Interviewer: How does an antibody grip a surface where acidic and basic side chains lie mixed among small hydrophobic patches? That is the problem posed by the S1 motif domain of exoribonuclease 2 from Yersinia pestis bv. Antiqua.

The target sequence is: DTRFTAEIIDITRGGLRVRLLDNGAVAFIPAPFIHAVRDEVVCSQETGTVQIKGETVYSQSDKIEVRIAEVRMETRNVIARPV

The starting antibody Fv, numbered sequentially along each chain, is: VH: QVQLVQSGAEVKKPGSSVKVSCKASGYTFTSLYISWVRQAPGQGLEYLGYIAMNSGDTNYNDKFKGRVTITADKSTSTAYMELSSLRSEDTAVYYCARSPPPWGSGLFSVWGQGTMVTVSS VL: DVVMTQSPLSLPVTLGQPASISCRSSQSLLDSSGNTYFYWFQQRPGQSPRRLIYKVSNRSSGVPDRFSGSGSGTDFTLKISRVEAEDVGVYYCMQNTHTPPTFGQGTKLEIK

Predicted starting complex, target first:
């Protein structure tokens, strides 16, 4: 419901770890939430980029607007989705 | 290749509104964002706002808040920008452009061809 | 809003010679995460803008390597090592470190 501005703090093959600027909370954005066609998306920790069909759309430390998709209270995991 | 194709030129009277469309063809991103930027004759570029095509979420430049509405039709991959209460100073070429909001490496990487909106009595 | 000031506003250049365009922002464009969201665009006569450079120094796909960007903080430069006829047009800087994004007033490059 509420939009948050976050910073991309880690890019992994499985998705992005982000830090919410308002409160410092860490959330995870699974790669499928970025782009549904799996073979078109490359999340590279080595280059610190997310590419879609060869075009860089995010880089390490970029800001990104997100909504919270799920909060798992038992593990304190926060799952987010790009706006 | 993503291409952005805009609707044709419009001539409008002051006080009316205009709705410009921007169709994304070759769209392959689930997180496609469309921004709107205008350019008055002989002047620079001015940002209006964006829409996230998938979610419908918008962000507007405060200077246009209350007069600009940006919408999307996901089934046709088309974004729309409507500017109401038109004034002569709204005469400009209106561009759509691809961006991830509000920041990112893909910002304004692809532009539409532009739509001339002329506001005259 | 952040004011972006370009210099010069008009830039006549002899074919094959270098060109340099400066852009100064009214506020630092370095954010707390170390990012600088600064961009250059080219608008050829009668055409839509085209992004040349993103995040200070990265060339967009299809942009020739004779274009380069540099700078930090408040001072940024676009250089063209050898001007070609197709480079005629207006060049705009833009920042998106601070909301809303804002553009410079443009630099018109022409062949003399």
């Amino acid at each position: 419901d509420t939009r948050f501005t976050a910073e991309i703090i880690d890019i992994t093959r499985g998705g992005l770890r982000v830090r919410l600027l308002d409160n410092g909370a860490v959330a995870f954005i699974p790669a499928p939430f970025i782009h549904a066609v799996r073979d078109e998306v490359v999340c590279s920790q080595e280059t610190g980029t997310v590419q879609i069909k060869g075009e860089t759309v995010y880089s390490q430390s970029d800001k990104i607007e997100v909504r919270i998709a799920e909060v798992r209270m038992e593990t304190r995991n926060v799952i987010a989705r790009p706006v | 290749q993503v291409q952005l194709v805009q609707s044709g030129a419009e001539v409008k009277k002051p006080g009316s509104s205009v709705k410009v469309s921007c169709k994304a063809s070759g769209y392959t991103f689930t997180s496609l964002y469309i921004s709107w930027v205008r350019q008055a004759p002989g002047q620079g570029l001015e940002y209006l706002g964006y829409i996230a095509m998938n979610s419908g979420d918008t962000n507007y430049n405060d200077k246009f808040k209350g007069r600009v509405t940006i919408t999307a039709d996901k089934s046709t991959s088309t974004a729309y920008m409507e500017l109401s209460s038109l004034r002569s100073e709204d005469t400009a070429v209106y561009y759509c452009a691809r961006s991830p909001p509000p920041w990112g490496s893909g910002l304004f990487s692809v532009w539409g061809q532009g739509t001339m909106v002329t506001v005259s009595s | 809003d952040v004011v972006m000031t370009q210099s010069p506003l008009s830039l006549p250049v002899t074919l094959g010679q270098p060109a340099s365009i400066s852009c100064r922002s009214s506020q630092s464009l370095l954010d707390s995460s170390g990012n600088t969201y600064f961009y250059w665009f080219q608008q050829r006569p009668g055409q839509s803008p085209r992004r040349l450079i993103y995040k200070v120094s990265n060339r967009s796909s299809g942009v020739p390597d004779r274009f380069s960007g540099s700078g930090s903080g408040t001072d940024f430069t676009l250089k063209i090592s050898r001007v070609e006829a197709e480079d005629v047009g207006v060049y705009y800087c833009m920042q998106n470190t601070h909301t809303p994004p804002t553009f410079g007033q443009g630099t018109k490059l022409e062949i003399k």

Designer: All structures and changes in binding here come from computation, not measurement. The starting design makes four salt bridges: heavy Asp57 with target Arg67, heavy Arg98 with target Glu55, light Asp31 with target Lys63, and light Lys55 with target Asp62. Each variant is built on, and compared with, the best so far, which we call the working design.

Interviewer: What happens with heavy Ser31 to Asn, heavy Ser55 to Thr and light Asp31 to Leu?

Designer: Predicted binding is weaker. The two serines only graze the target, whereas light Asp31 makes a salt bridge that leucine cannot. That may be the cost, but the variant's placement is too uncertain to tell.

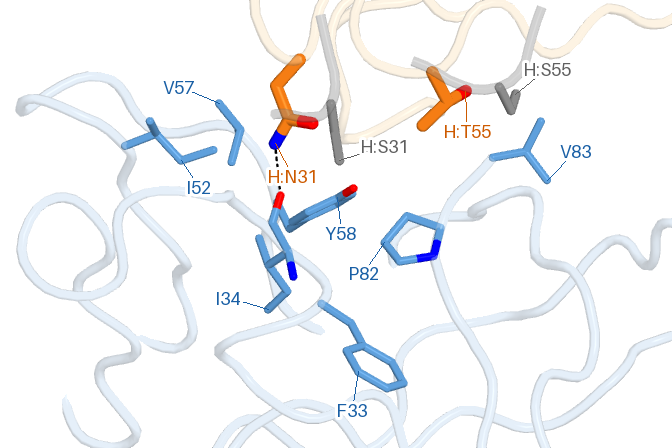
Heavy Ser31 to Asn and Ser55 to Thr, with old side chains gray, new ones orange, and target residues including Ile34, Pro82 and Val83 blue. Each close-up shows one of several predicted models, with close polar atoms joined by dashes; only those that persist from model to model count as bonds in the text.

Interviewer: And heavy Trp103 to Phe, in CDR-H3?

Designer: Predicted affinity is about the same, so the starting design stays. Tryptophan rests against target Lys63, and the smaller ring against both Lys63 and Glu65, with no clear benefit.

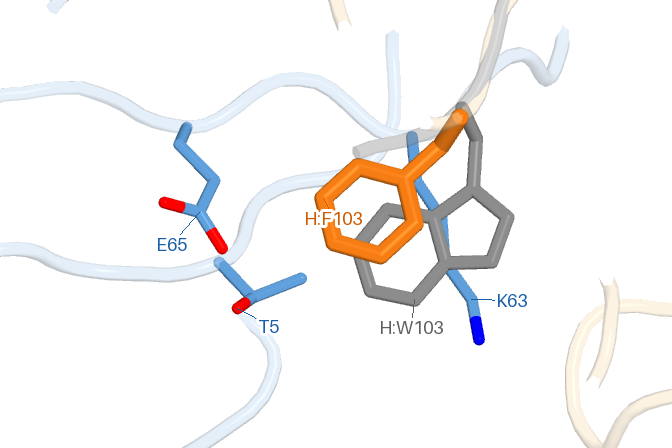
Heavy Trp103 to Phe beside target Thr5, Lys63 and Glu65.

Interviewer: Suppose heavy Trp103 to Phe comes with heavy Pro101 to Thr.

Designer: That is a better predicted binder, and both substitutions enter the working design. Proline only brushes target Ile64 and Glu65, while threonine settles against target Tyr58. The phenylalanine contacts the same residues as it does alone, so threonine appears to make the difference, perhaps by freeing the loop from proline's backbone constraint.

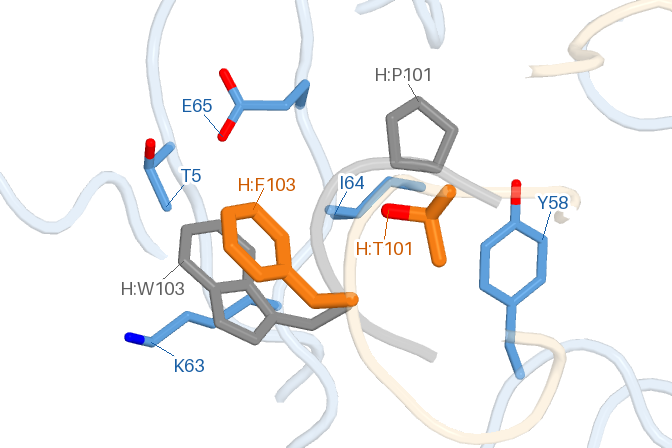
Heavy Trp103 to Phe and Pro101 to Thr, with target Tyr58, Lys63, Ile64 and Glu65.

Interviewer: What about its neighbour, heavy Pro100 to Tyr?

Designer: It brings a slight predicted gain and is kept. Proline touches target Val57; tyrosine also reaches Ile52 and Glu55, plausibly covering more of this partly hydrophobic patch. Heavy Ser105 loses contacts with target Tyr58 and Asp62, which may limit the benefit.

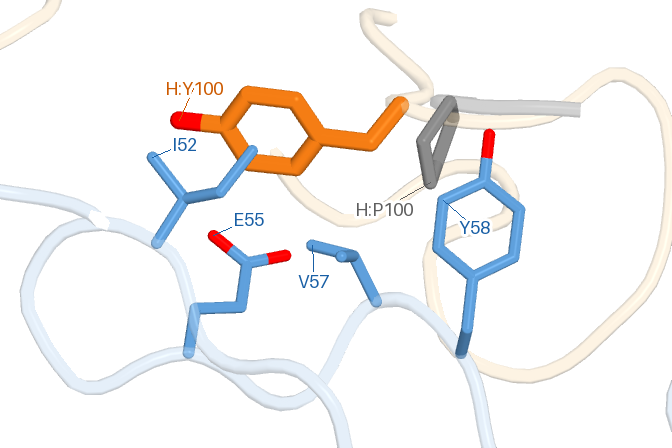
Heavy Pro100 to Tyr among target Ile52, Glu55, Val57 and Tyr58.

Interviewer: How do heavy Arg98 to His, light Asp31 to Trp and light Ser33 to Thr fare?

Designer: Predicted affinity is lower. The salt bridges to target Glu55 and Lys63 both disappear, and the antibody shifts. The tryptophan lies against target Thr5, Leu21 and Lys63, and the threonine trades a hydrogen bond to target Glu7 for one to the Ser61 backbone. The added packing apparently cannot replace the paired charges.

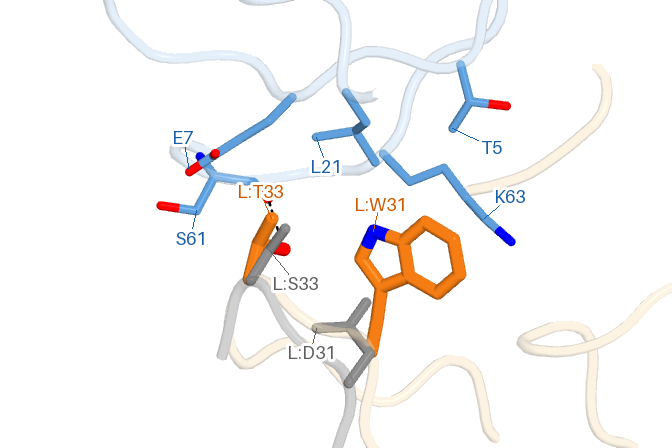
Light Ser33 to Thr and Asp31 to Trp, with target Thr5, Glu7, Leu21, Ser61 and Lys63.

Interviewer: Take heavy Met53 to Leu, heavy Asn54 to Arg and light Phe38 to Leu.

Designer: Predicted binding is far stronger, and all three join the working design. In CDR-H2, asparagine has no lasting contact, but arginine hydrogen-bonds to the backbone of target Ile34 and Val83 and lies along Pro82 and Val83. Its long chain and multiple donors suit exposed backbone oxygens. Light Tyr37 also gains a hydrogen bond to target Asp62. Neither leucine position engages the target before or after, so arginine is the likeliest contributor, though indirect effects remain possible.

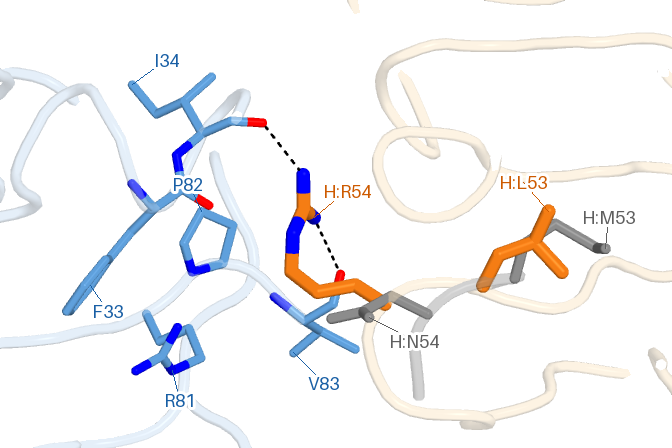
Heavy Asn54 to Arg and Met53 to Leu, with target Ile34, Pro82 and Val83.

Interviewer: What of heavy Pro102 to Ile with light Asn58 to Lys and light Ser60 to Asp?

Designer: There is little predicted change, and they are not kept. Isoleucine adds packing against target Glu65, while heavy Arg54 loses some against target Val83. Both CDR-L2 positions remain without steady contacts.

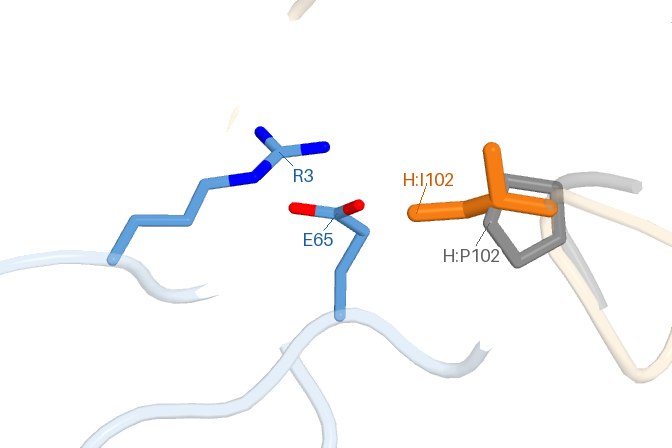
Heavy Pro102 to Ile near target Arg3 and Glu65.

Interviewer: And heavy Leu107 to Pro with heavy Phe108 to Met?

Designer: Predicted affinity holds level, so the working design stands. Neither position holds onto the target in either form. Nearby, heavy Ser105 swaps packing on target Thr56 for a hydrogen bond to its backbone, and heavy Phe103 slips off target Glu65.

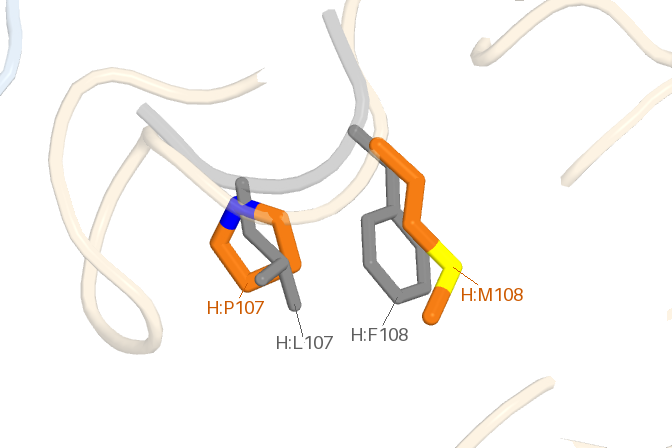
Heavy Leu107 to Pro and Phe108 to Met, with no target residue close enough to draw.

Interviewer: What follows from heavy Ser31 to Asn, heavy Arg54 to Gly and light Asp31 to Ser?

Designer: A large predicted loss. Glycine gives up arginine's hydrogen bonds and nearly all its packing, and light Ser31 hardly reaches target Lys63. Heavy Asn31 bonds to the backbone of target Phe33, where serine bonds to His35. Two separate anchors go at once, and they may share the blame.

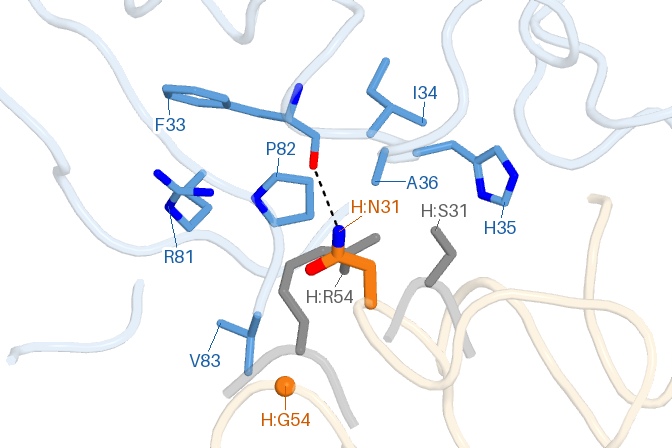
Heavy Ser31 to Asn and Arg54 to Gly, with target Phe33, Ile34, His35, Pro82 and Val83.

Interviewer: How about light Ser33 to Lys by itself?

Designer: It is a far poorer predicted binder. Serine hydrogen-bonds to target Glu7. Lysine makes a salt bridge there, but also brings its positive charge close to target Arg19. Repulsion is a plausible cause, along with the lost bonds from light Tyr37 and heavy Arg54 to the backbone of target Lys63 and Val83, respectively. A new charge has to suit all its neighbours.

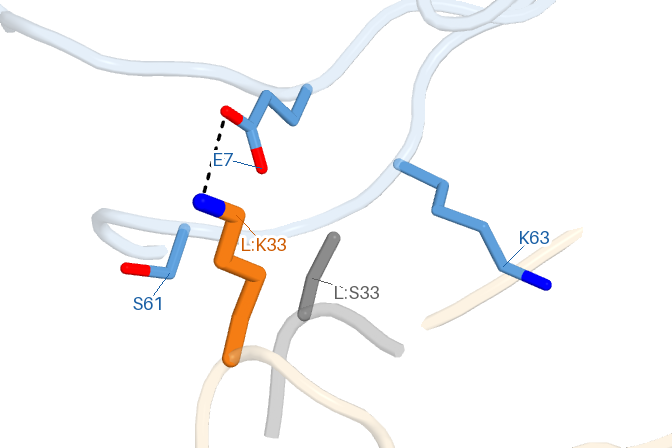
Light Ser33 to Lys beside target Glu7, Ser61 and Lys63.

Interviewer: What does heavy Asp57 to Tyr do?

Designer: Predicted binding is essentially unchanged, and aspartate stays. Tyrosine gives up the salt bridge with target Arg67, but hydrogen-bonds to and leans on Arg3 while still touching Val83. One interaction seems to pay for the other.

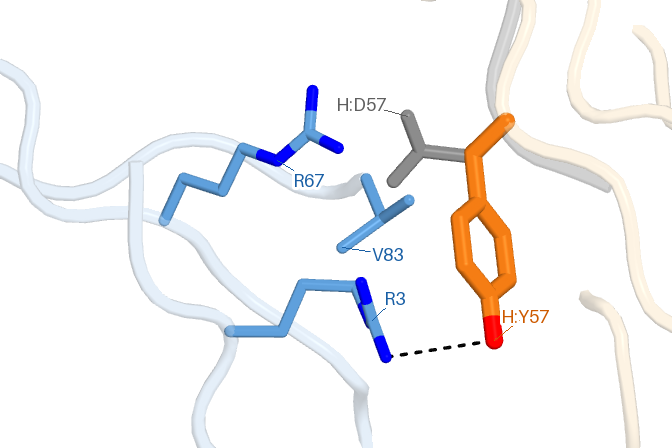
Heavy Asp57 to Tyr with target Arg3, Arg67 and Val83.

Interviewer: And light Ser60 to Asp with light Asn96 to Gly?

Designer: Predicted affinity is much the same, so neither is adopted. Old and new side chains alike lack a steady partner on the target, and the heavy chain's small gains and losses of contact appear to cancel.

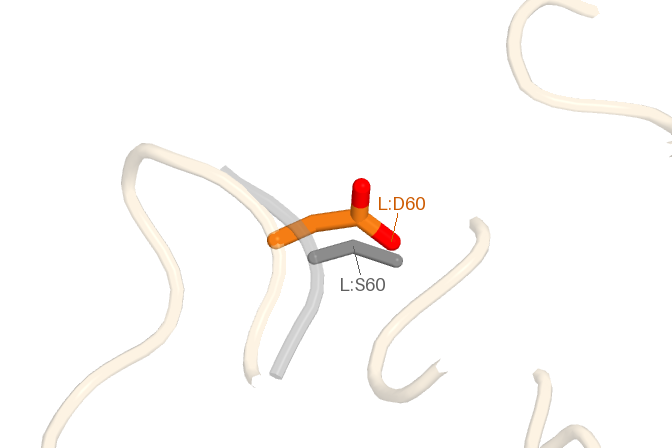
Light Ser60 to Asp, with no target residue near enough to show.

Interviewer: Consider heavy Arg54 to Asn, Thr101 to Leu and Phe103 to Pro.

Designer: Predicted binding is much weaker. Asparagine only skims target Pro82 and Val83, without arginine's hydrogen bonds, and proline loses most of the ring's contact with target Lys63 and Glu65. Leucine keeps target Tyr58 but exchanges Val57 for Pro82. With two loops altered, the loss cannot be assigned to one substitution.

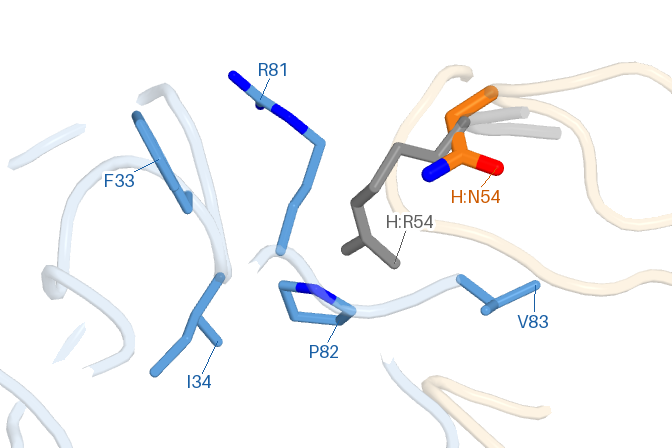
Heavy Arg54 to Asn near target Ile34, Pro82 and Val83.

Interviewer: What about heavy Arg54 to Met with heavy Asp57 to Arg?

Designer: Predicted affinity is far lower. Methionine is long but has no side-chain hydrogen-bond donors, and it finds no stable contact. Heavy Arg57 loses the bridge to target Arg67 and sits against the similarly charged Arg3. Since tyrosine loses that bridge harmlessly, the likelier culprits are repulsion and the missing heavy Arg54.

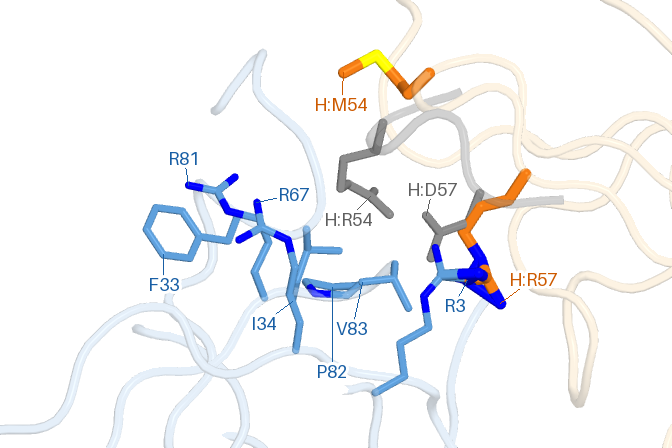
Heavy Arg54 to Met and Asp57 to Arg, with target Arg3, Ile34, Arg67 and Val83.

Interviewer: How do heavy Arg54 to Gly, heavy Pro102 to Ile and light Asp31 to Ser turn out?

Designer: They make a much poorer predicted binder. Arginine's bonds to the target backbone and the bridge to target Lys63 vanish, and the antibody shifts position. Isoleucine makes only glancing contacts. Heavy Ser31 finds the backbone of target Pro82 and Val83, evidently without making up the difference.

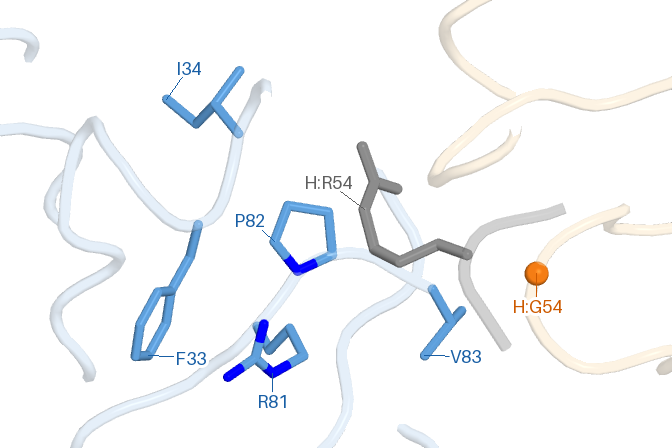
Heavy Arg54 to Gly with target Ile34, Pro82 and Val83.

Interviewer: And heavy Arg54 to Gly alongside heavy Thr101 to Ser and Leu107 to Pro?

Designer: That gives a predicted loss. Glycine has no steady contact, and its CDR-H2 neighbours let go of target Val83. Serine hydrogen-bonds to target Tyr58 but loses Val57, while heavy position 107 stays disengaged. The drop is smaller than in the other glycine variants, possibly because light Asp31 remains.

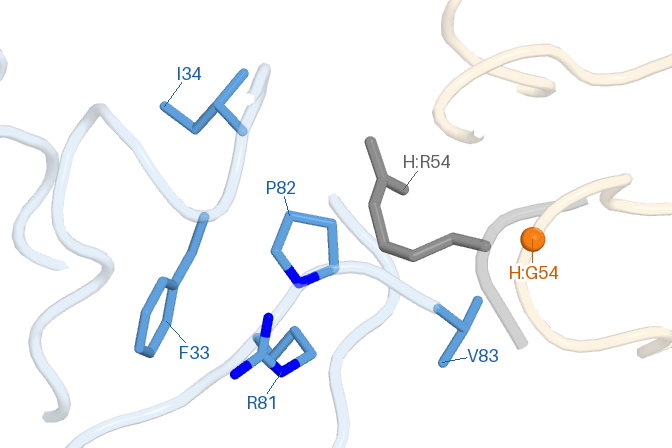
Heavy Arg54 to Gly, shown with target Phe33, Ile34, Arg81, Pro82 and Val83.

Interviewer: What if heavy Phe103 goes back to Trp?

Designer: Predicted binding barely moves, and phenylalanine stays. Both rings cover target Lys63 and Glu65. Tryptophan adds Ile64, while a few contacts elsewhere drop away. Either aromatic seems to serve.

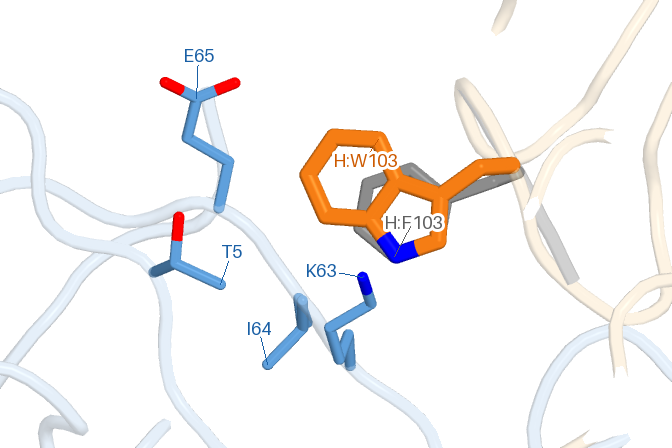
Heavy Phe103 to Trp beside target Lys63, Ile64 and Glu65.

Interviewer: What comes of heavy Arg98 to Tyr with heavy Gly106 to Leu?

Designer: Predicted binding is weaker. Leucine fits against target Glu55, Thr56 and Val57, which glycine scarcely reaches. But tyrosine makes no lasting contact, and target Glu55 loses its salt bridge, its hydrogen bond from heavy Ser109 and its packing with heavy Tyr100. Covering a carboxylate while removing its polar partners is probably costly.

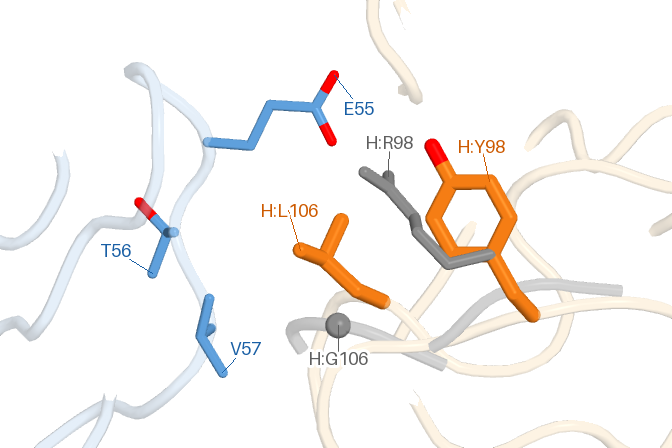
Heavy Gly106 to Leu and Arg98 to Tyr, with target Glu55, Thr56 and Val57.

Interviewer: Which design is best overall?

Designer: The one carrying heavy Met53 to Leu, Asn54 to Arg, Pro100 to Tyr, Pro101 to Thr and Trp103 to Phe, plus light Phe38 to Leu. Its predicted binding is far stronger than the starting design's, and its interface is modelled with moderate confidence.

Its sequence is: VH: QVQLVQSGAEVKKPGSSVKVSCKASGYTFTSLYISWVRQAPGQGLEYLGYIALRSGDTNYNDKFKGRVTITADKSTSTAYMELSSLRSEDTAVYYCARSYTPFGSGLFSVWGQGTMVTVSS VL: DVVMTQSPLSLPVTLGQPASISCRSSQSLLDSSGNTYLYWFQQRPGQSPRRLIYKVSNRSSGVPDRFSGSGSGTDFTLKISRVEAEDVGVYYCMQNTHTPPTFGQGTKLEIK

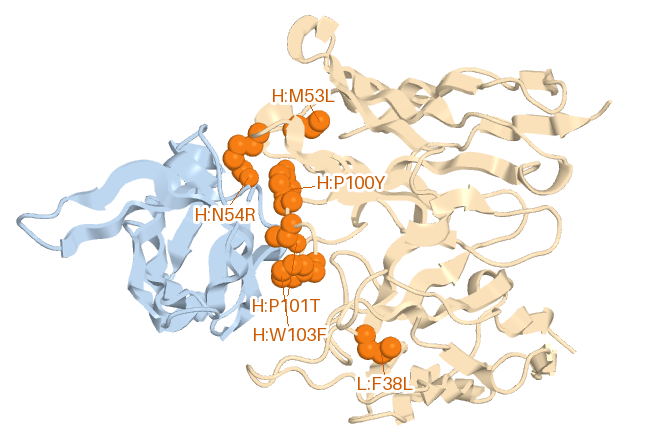
The whole final complex, with the target pale blue, the binder pale orange and side chains that differ from the start as orange spheres.

Interviewer: So what does this target want from a binder?

Designer: The predictions favor arginine at heavy 54 to reach the backbone of target Ile34 and Val83, arginine at heavy 98 for target Glu55, and aspartate at light 31 for target Lys63. Every variant removing one of these is a poorer predicted binder, although none changes that residue alone.

In CDR-H3, they favor threonine at heavy 101 against target Val57 and Tyr58 and, more mildly, tyrosine at heavy 100 over target Ile52 and Val57. Heavy 103 accepts phenylalanine or tryptophan, and heavy 57 aspartate or tyrosine. Light 33 does well with a small, neutral hydrogen-bonding serine. They argue against trading the salt bridges to target Glu55 and Lys63 for bulk, and against placing positive charge near target Arg19 or, less certainly, Arg3.